Student: The target is a Leptospira lipoprotein: MNIEIGKGLNGIYFGMSIDEVKSKLGEPDEIYDYDYEGTQSTGYEYFSEESEYEFDQEEDNKLYSITTSNPSIQLFGKPIIGESIETIRELLNQNGIDDLEEDDEEEHDQEEDHDHTGVTAFSDKINAVFQFEEDELVFFGFSPLFKDDQIDWPKY

The starting minibinder is: EERTERLVDLTTKEGKTFVVKLIYTEKFDRYIALRFGPGFKFRAKADSYREDGKDHITVYIARRGSDDWIVFDVVLDGDDVTVEEV

Predicted starting complex, target first:
């Protein structure tokens, strides 16, 4: 399963309708309704793919985010799930992406519970988020890129 | 790897609502919290422990780039969910 930055995952592309995604993947195993301070979206989760496809209400319920924990997922031809943040940073650097930044959580680093902290890292260049637990990538999420401050919907 | 997932509504004292997915991972023997949302505006993390057949989960939510963590104590008791902002 290959991640196509700015485009989608394994032939499922950003900008697809709910019906288009269902026609390719079938009925989801779970449907989630998210609300983020009044911004609503619908998530379709497929257990066999270990992936969730999120449709943004403000964008006419078009596919806007994909999140995955599938160990078979490849970024730039390399499996990424389970890899350390250092390994991910090097993979990105080798592909010209030098802006991976950890979101700072140091306000808790003085305590004995530091082994409970997840690390979230972002890259704006590829509009992606990397979630690490105990220095192992557990989830990867990505969305369309922007061109001139507008969503650059892929053509498919 | 088997994962148990729970969608939880977290409401602040000011009335803001977040919906967070809590995922039990057997590899780490704990829950993790996912909240990315459209445009990845939020981040979440969790720590957890199990006591007396209940899962106790502390969920941290912040806007990307902010040090202003909102903290919730969540207790899962079978199908029952209790949420309190700390």
């Amino acid at each position: 399963m290959n991640i196509e930055i700015g485009k989608g995952l394994n032939g499922i592309y950003f900008g697809m309708s709910i019906d288009e995604v269902k026609s390719k993947l079938g009925e989801p195993d779970e449907i989630y309704d998210y609300d983020y301070e009044g911004t609503q979206s619908t998530g379709y989760e497929y257990f066999s793919e270990e992936s969730e496809y999120e449709f943004d209400q403000e964008e006419d319920n078009k596919l806007y985010s994909i999140t995955t924990s599938n160990p078979s997922i490849q970024l730039f031809g390399k499996p990424i799930i389970g890899e350390s943040i250092e390994t991910i940073r090097e993979l990105l650097n080798q592909n010209g992406i030098d802006d991976l930044e950890e979101d700072d959580e140091e306000e808790h680093d003085q305590e004995e519970d530091h082994d409970h902290t997840g690390v979230t890292a972002f890259s704006d260049k590829i509009n992606a988020v990397f979630q690490f637990e105990e220095d192992e990538l557990v989830f990867f999420g990505f969305s369309p890129l922007f061109k001139d401050d507008q969503i650059d919907w892929p053509k498919y | 790897e088997e994962r148990t997932e729970r969608l939880v509504d977290l409401t602040t004292k000011e009335g803001k609502t977040f919906v967070v997915k809590l995922i039990y991972t057997e590899k780490f023997d704990r829950y993790i919290a996912l909240r990315f949302g459209p445009g990845f505006k939020f981040r979440a993390k969790a720590d957890s422990y199990r006591e007396d057949g209940k899962d106790h989960i502390t969920v941290y939510i912040a806007r990307r780039g902010s040090d202003d963590w909102i903290v919730f104590d969540v207790v899962l008791d079978g199908d029952d969910v209790t949420v309190e902002e700390v």

Tutor: All structures and outcomes here come from comparing computed predictions, not from measurements.

Student: Following D47K/R64Y, how does binding compare with the start?

Tutor: It is predicted to be comparable, so the start remains the template, the best design so far. Binder position 47 trades contact with target H116 for T117. Y64 still rests on target F122 but loses arginine's salt bridge to D124, which suggests that this bridge is dispensable.

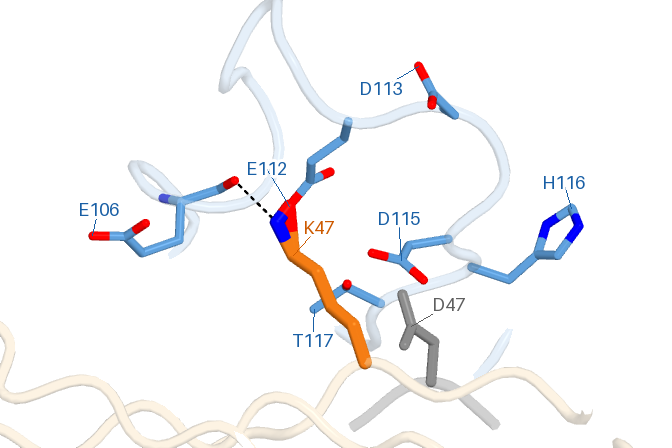
D47K beside target H116 and T117, with the old side chain gray, the new one orange and target residues blue. Each close-up shows one of several predicted models, with close polar atoms joined by dashes; a bond that most other predictions lack is treated as absent in the text.

Student: Is the L7V/R30M variant predicted to bind less well than the template?

Tutor: No, comparable binding is expected, and the template stands. The smaller V7 keeps target Y32 but loses Y34. M30 lies against target T117, giving up arginine's salt bridges to E133 and E134 and its hydrogen bonds to the D115 and H116 backbone.

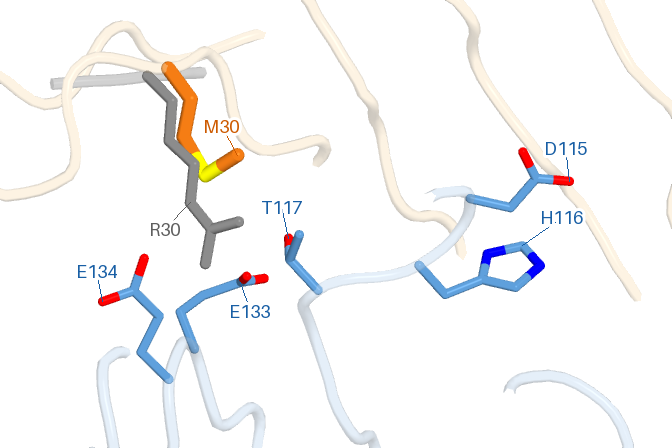
R30M near target T117, E133 and E134.

Student: R3Y: good idea or bad idea for binding?

Tutor: Good idea: predicted affinity rises, and this becomes the template. On the binder's first strand, R3 pairs with target E50 and hydrogen-bonds to S69, whereas tyrosine only grazes S69. That hardly explains the gain, which may come from new contacts elsewhere: binder V20 with target Y36, and binder Y49 with target H114.

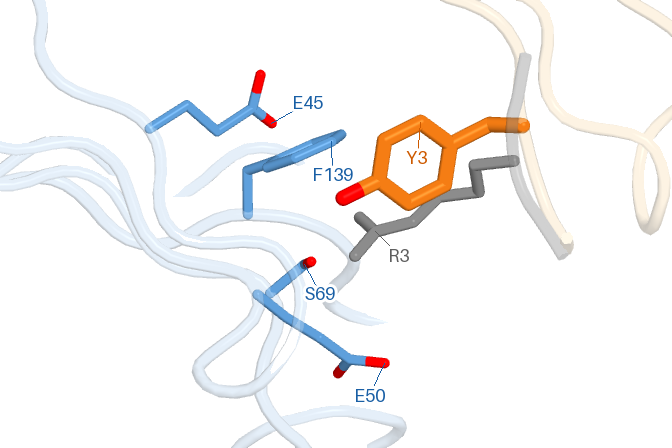
R3Y with target E50, S69 and F139.

Student: How does F18L/K21W/K27H/F28Y compare with the template?

Tutor: It is predicted to bind worse. L18 keeps the same partners, but W21 exchanges a salt bridge to target E52 for contact with Y34. H27 loses the bridge to target E136, and Y28 leaves the patch around target E133 for H116. The binder also shifts. Losing both lysines against an acidic surface may hurt, though no substitution is isolated.

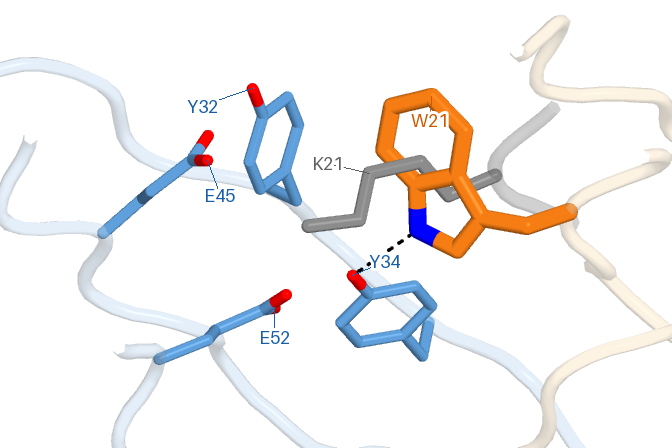
K21W among target Y32, Y34, E45 and E52.

Student: Is weaker binding expected from L34A?

Tutor: No, similar binding is expected, and the template keeps leucine. Alanine on the binder's third strand still reaches target F139, so a large side chain seems unnecessary here.

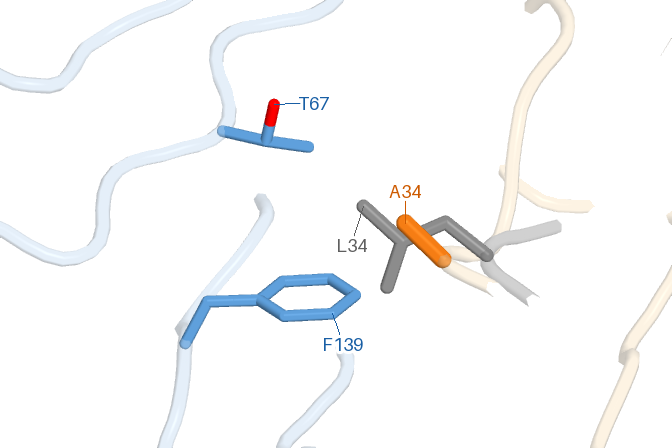
L34A beside target T67 and F139.

Student: Is R35I a good move or a bad one?

Tutor: A good one: modelled binding improves, and it is carried forward. In the template, this loop arginine only brushes target Y36. Isoleucine packs against the ring, and the binder shifts, its K21 pairing with target E45 and its F36 meeting target F139. A compact hydrophobic side chain probably suits the tyrosine better than a long charged one.

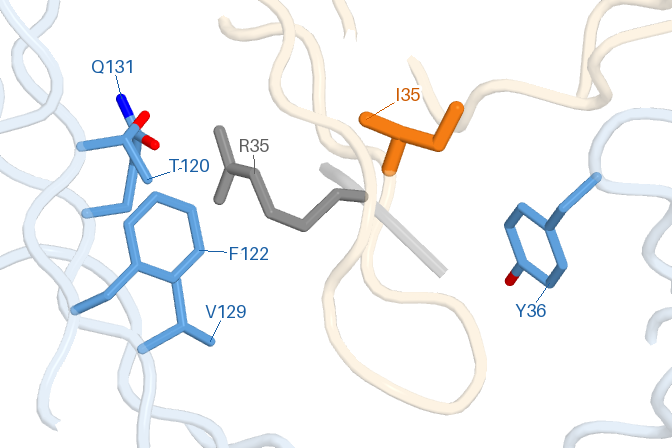
R35I with target Y36, V129 and Q131.

Student: After Y3L/V19L/P38S/A46P, how does the binder fare?

Tutor: Its predicted binding is far worse, with no reliable placement on the target to read contacts from. In the template, Y3 and A46 make little contact, while V19 pairs backbones with target D35 and P38 nestles among target Y36, T39, D56 and Y64. Disturbing those sites could matter, as could putting proline, which lacks a backbone NH, into the fourth strand.

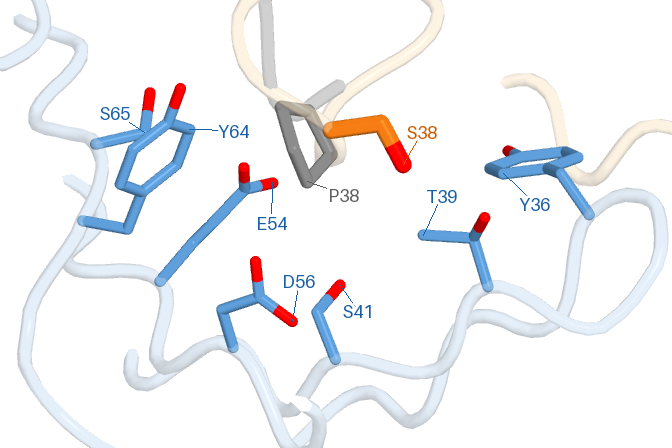
P38S with target Y36, T39, D56 and Y64.

Student: Would one anticipate a loss with V19Q/G37K?

Tutor: Yes, weaker binding is predicted. Both new side chains touch target Y36, and Q19 hydrogen-bonds to the target's backbone. However, the backbone-to-backbone bonds from binder 19 to target D35 and from binder T17 to target E37 disappear. The new contacts seem a poor replacement for that strand pairing.

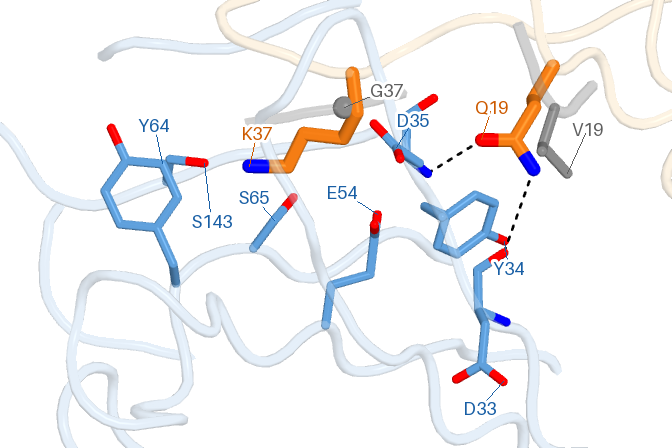
V19Q/G37K near target D33, Y34, D35 and E54.

Student: T17F/V19L/P38K/R64W: good or bad for binding?

Tutor: Bad; predicted binding drops sharply, and no trustworthy bound arrangement emerges. The substitutions alter both strand-pairing residues, the proline against target Y36 and Y64, and the arginine on target F122. The blame cannot be divided among them.

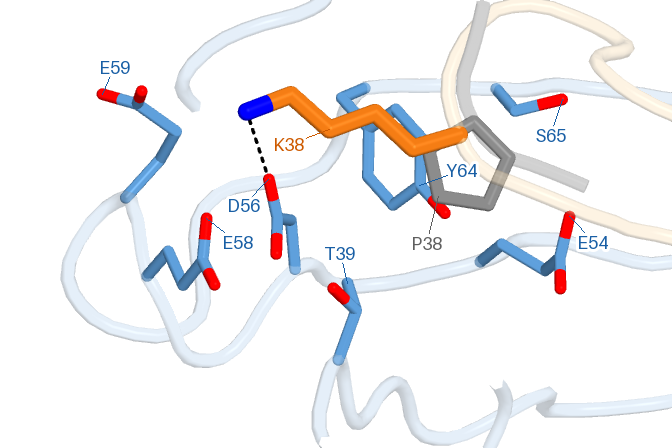
P38K with target T39, D56 and Y64.

Student: How does P38L alone compare with the template?

Tutor: It is computed to bind worse. Leucine keeps target Y36 and T39 but loses D56 and Y64. Proline's compact, rigid ring may shape the binder loop to fit this spot.

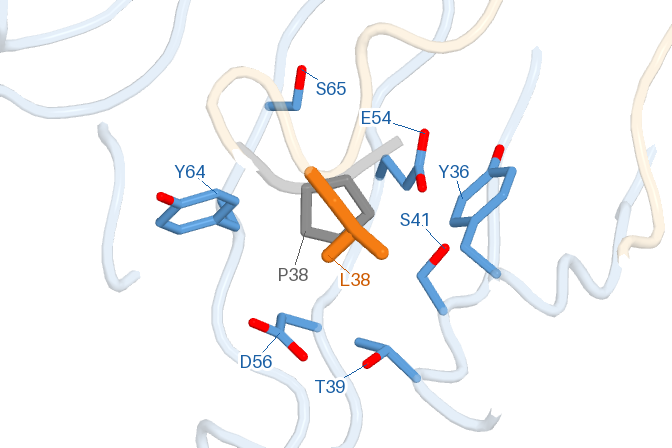
P38L among target Y36, T39, D56 and Y64.

Student: Is G37N/R43V expected to bind less well?

Tutor: Yes, much weaker binding is predicted. V43 still touches target T120 but cannot replace arginine's salt bridge to D103. N37 presses on target Y36, where glycine makes little contact, and the binder's backbone bonds to target D35 and E37 vanish. Either the lost charge or a crowded loop could be responsible.

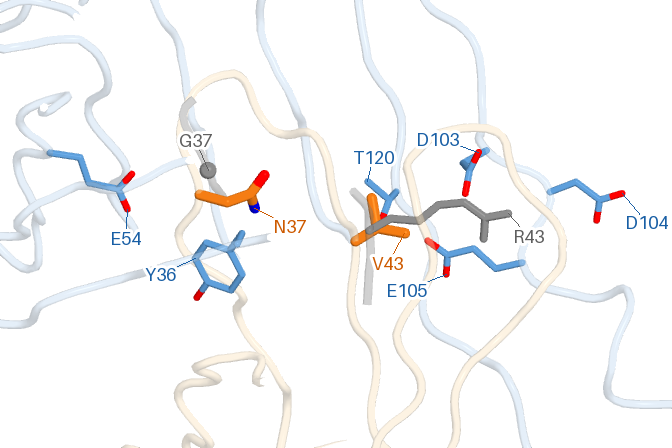
G37N/R43V near target Y36, D103 and T120.

Student: And L7W, good idea or bad?

Tutor: Bad idea; modelled affinity falls steeply. Leucine sits on target Y32 and Y34, while tryptophan lies against E45 and F47 instead. The binder shifts, and its E5 loses a hydrogen bond to target Y32. The indole is probably too bulky for the original site.

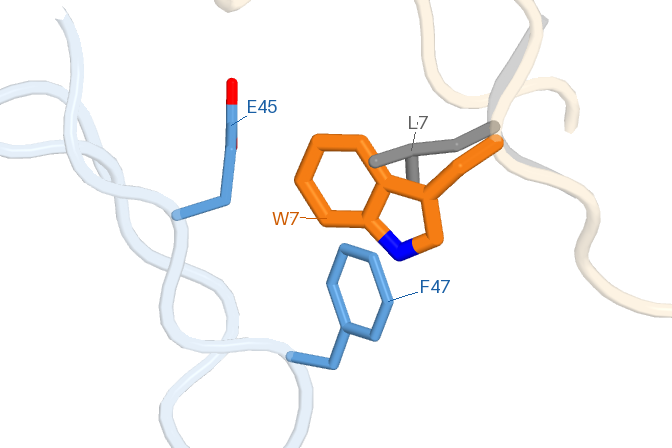
L7W beside target E45 and F47, with the old binder laid onto the new pose.

Student: Following V19T/R63Y, how does binding compare?

Tutor: It is predicted to be better, making this the template. T19 keeps the backbone pairing and the contact with target Y34, and adds a hydrogen bond to the D35 backbone. Like valine, threonine is branched and suits a strand. Y63 replaces a salt bridge to target E37 with a hydrogen bond and packing. Either substitution, or both, may supply the gain.

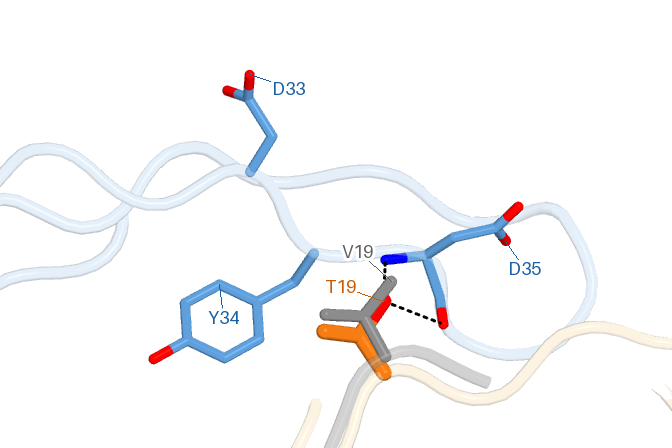
V19T alongside target D33, Y34 and D35.

Student: Is F18Y expected to weaken binding?

Tutor: No, comparable binding is predicted, and the template is unchanged. The added hydroxyl allows a hydrogen bond to target E37, but binder K16 loses its salt bridge to that residue, so the effects may cancel.

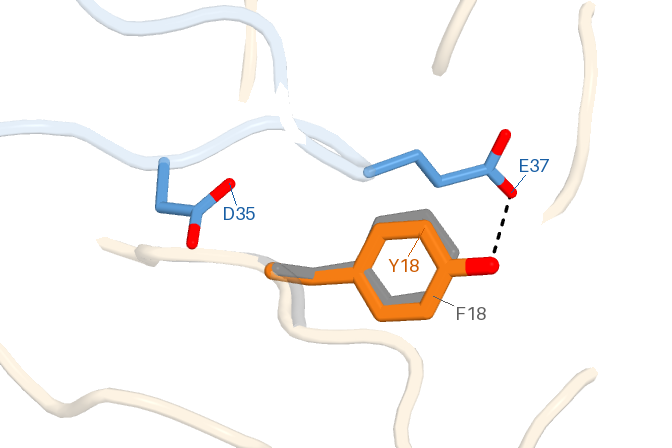
F18Y beside target D35 and E37.

Student: Does L34F/R64K help or hurt?

Tutor: It hurts predicted binding. K64 retains target F122 and D124 but loses the bridge that the template's arginine makes to E101. F34 adds contact with target T67, while binder F36 loses target Q131 and F139. The larger ring may displace its neighbour, though the two substitutions are not separated.

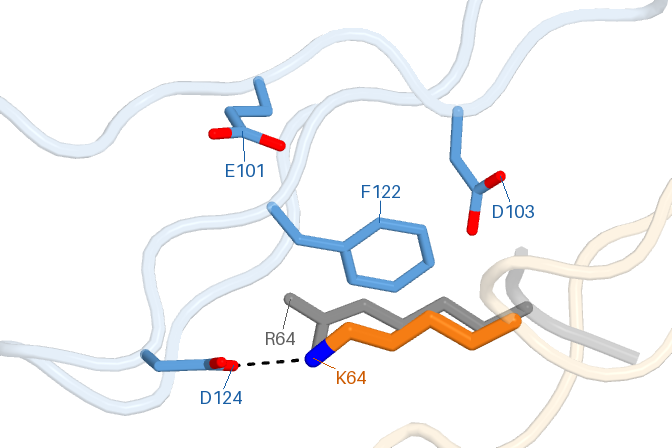
R64K near target E101, F122 and D124.

Student: With E1M, how does the binder compare?

Tutor: Its predicted binding is about the same, so the substitution is not kept. The terminal glutamate scarcely reaches target F47. Methionine settles on target V138, but binder I32 loses target F139, perhaps offsetting that.

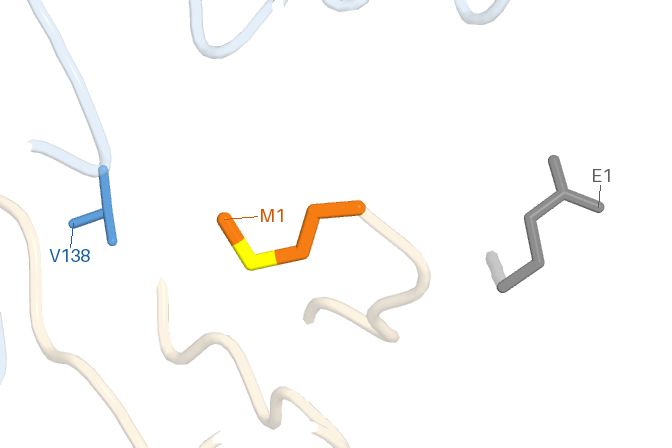
E1M beside target V138, with the old binder laid onto the new pose.

Student: Is weaker binding predicted for L7P/F18Y/T25L/R30Y?

Tutor: No, better binding is expected, and all four are kept. L25 packs against target E133, where threonine has no stable contact. Y30 exchanges salt bridges for hydrogen bonds to target T117 and E133, and also lies against E133. P7 keeps target Y32 but loses Y34, and Y18 hydrogen-bonds to target E37. Since F18Y alone changes little, a closer fit around E133 is a plausible explanation, but is not isolated.

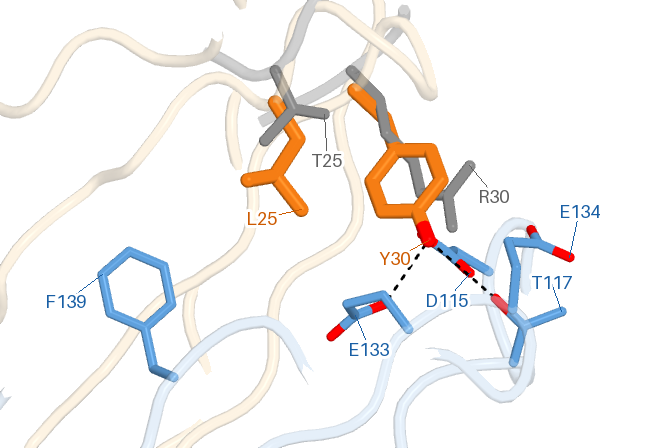
T25L/R30Y near target T117, E133 and E134.

Student: Which variant is best overall?

Tutor: This last one, which is predicted to bind far better than the start. It carries R3Y/L7P/F18Y/V19T/T25L/R30Y/R35I/R63Y: EEYTERPVDLTTKEGKTYTVKLIYLEKFDYYIALIFGPGFKFRAKADSYREDGKDHITVYIAYRGSDDWIVFDVVLDGDDVTVEEV

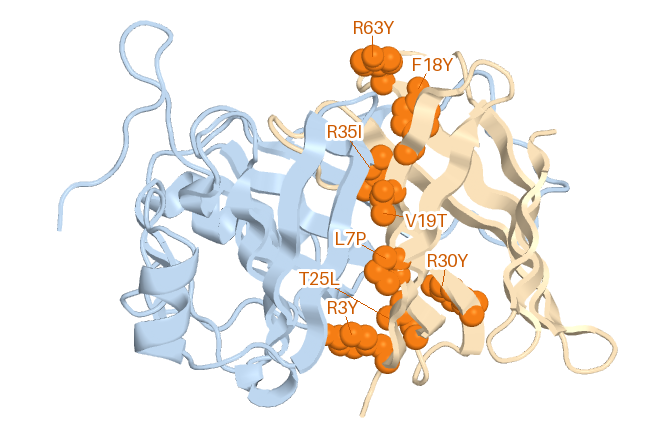
The final complex, with the target pale blue, the binder pale orange and side chains that differ from the start as orange spheres.

Student: What does this target want from a binder?

Tutor: The predictions favor backbone pairing from binder positions 17 and 19 to target E37 and D35, with threonine fitting at both. They also favor a hydrophobic centre: binder I23, I32, L34 and F36 around target F139, binder I35 and P38 on target Y36, and binder F40 against target F122 and V129. Of these, I23, I32, F36 and F40 are never varied, so their case rests on contacts alone.

Around that centre, the favored design meets acidic residues with positive charges: binder K21 at target E45 and E52, K27 at target E136, and R43 at target D103. Yet hydrogen-bonding tyrosines can replace arginine at binder 30 and 63, and tyrosine is preferred at 3.

The predictions argue against tryptophan at binder 7 and leucine at 38. Less certainly, because those substitutions come in groups, they discourage replacing G37, enlarging L34, or removing the charges at 21, 27 and 43.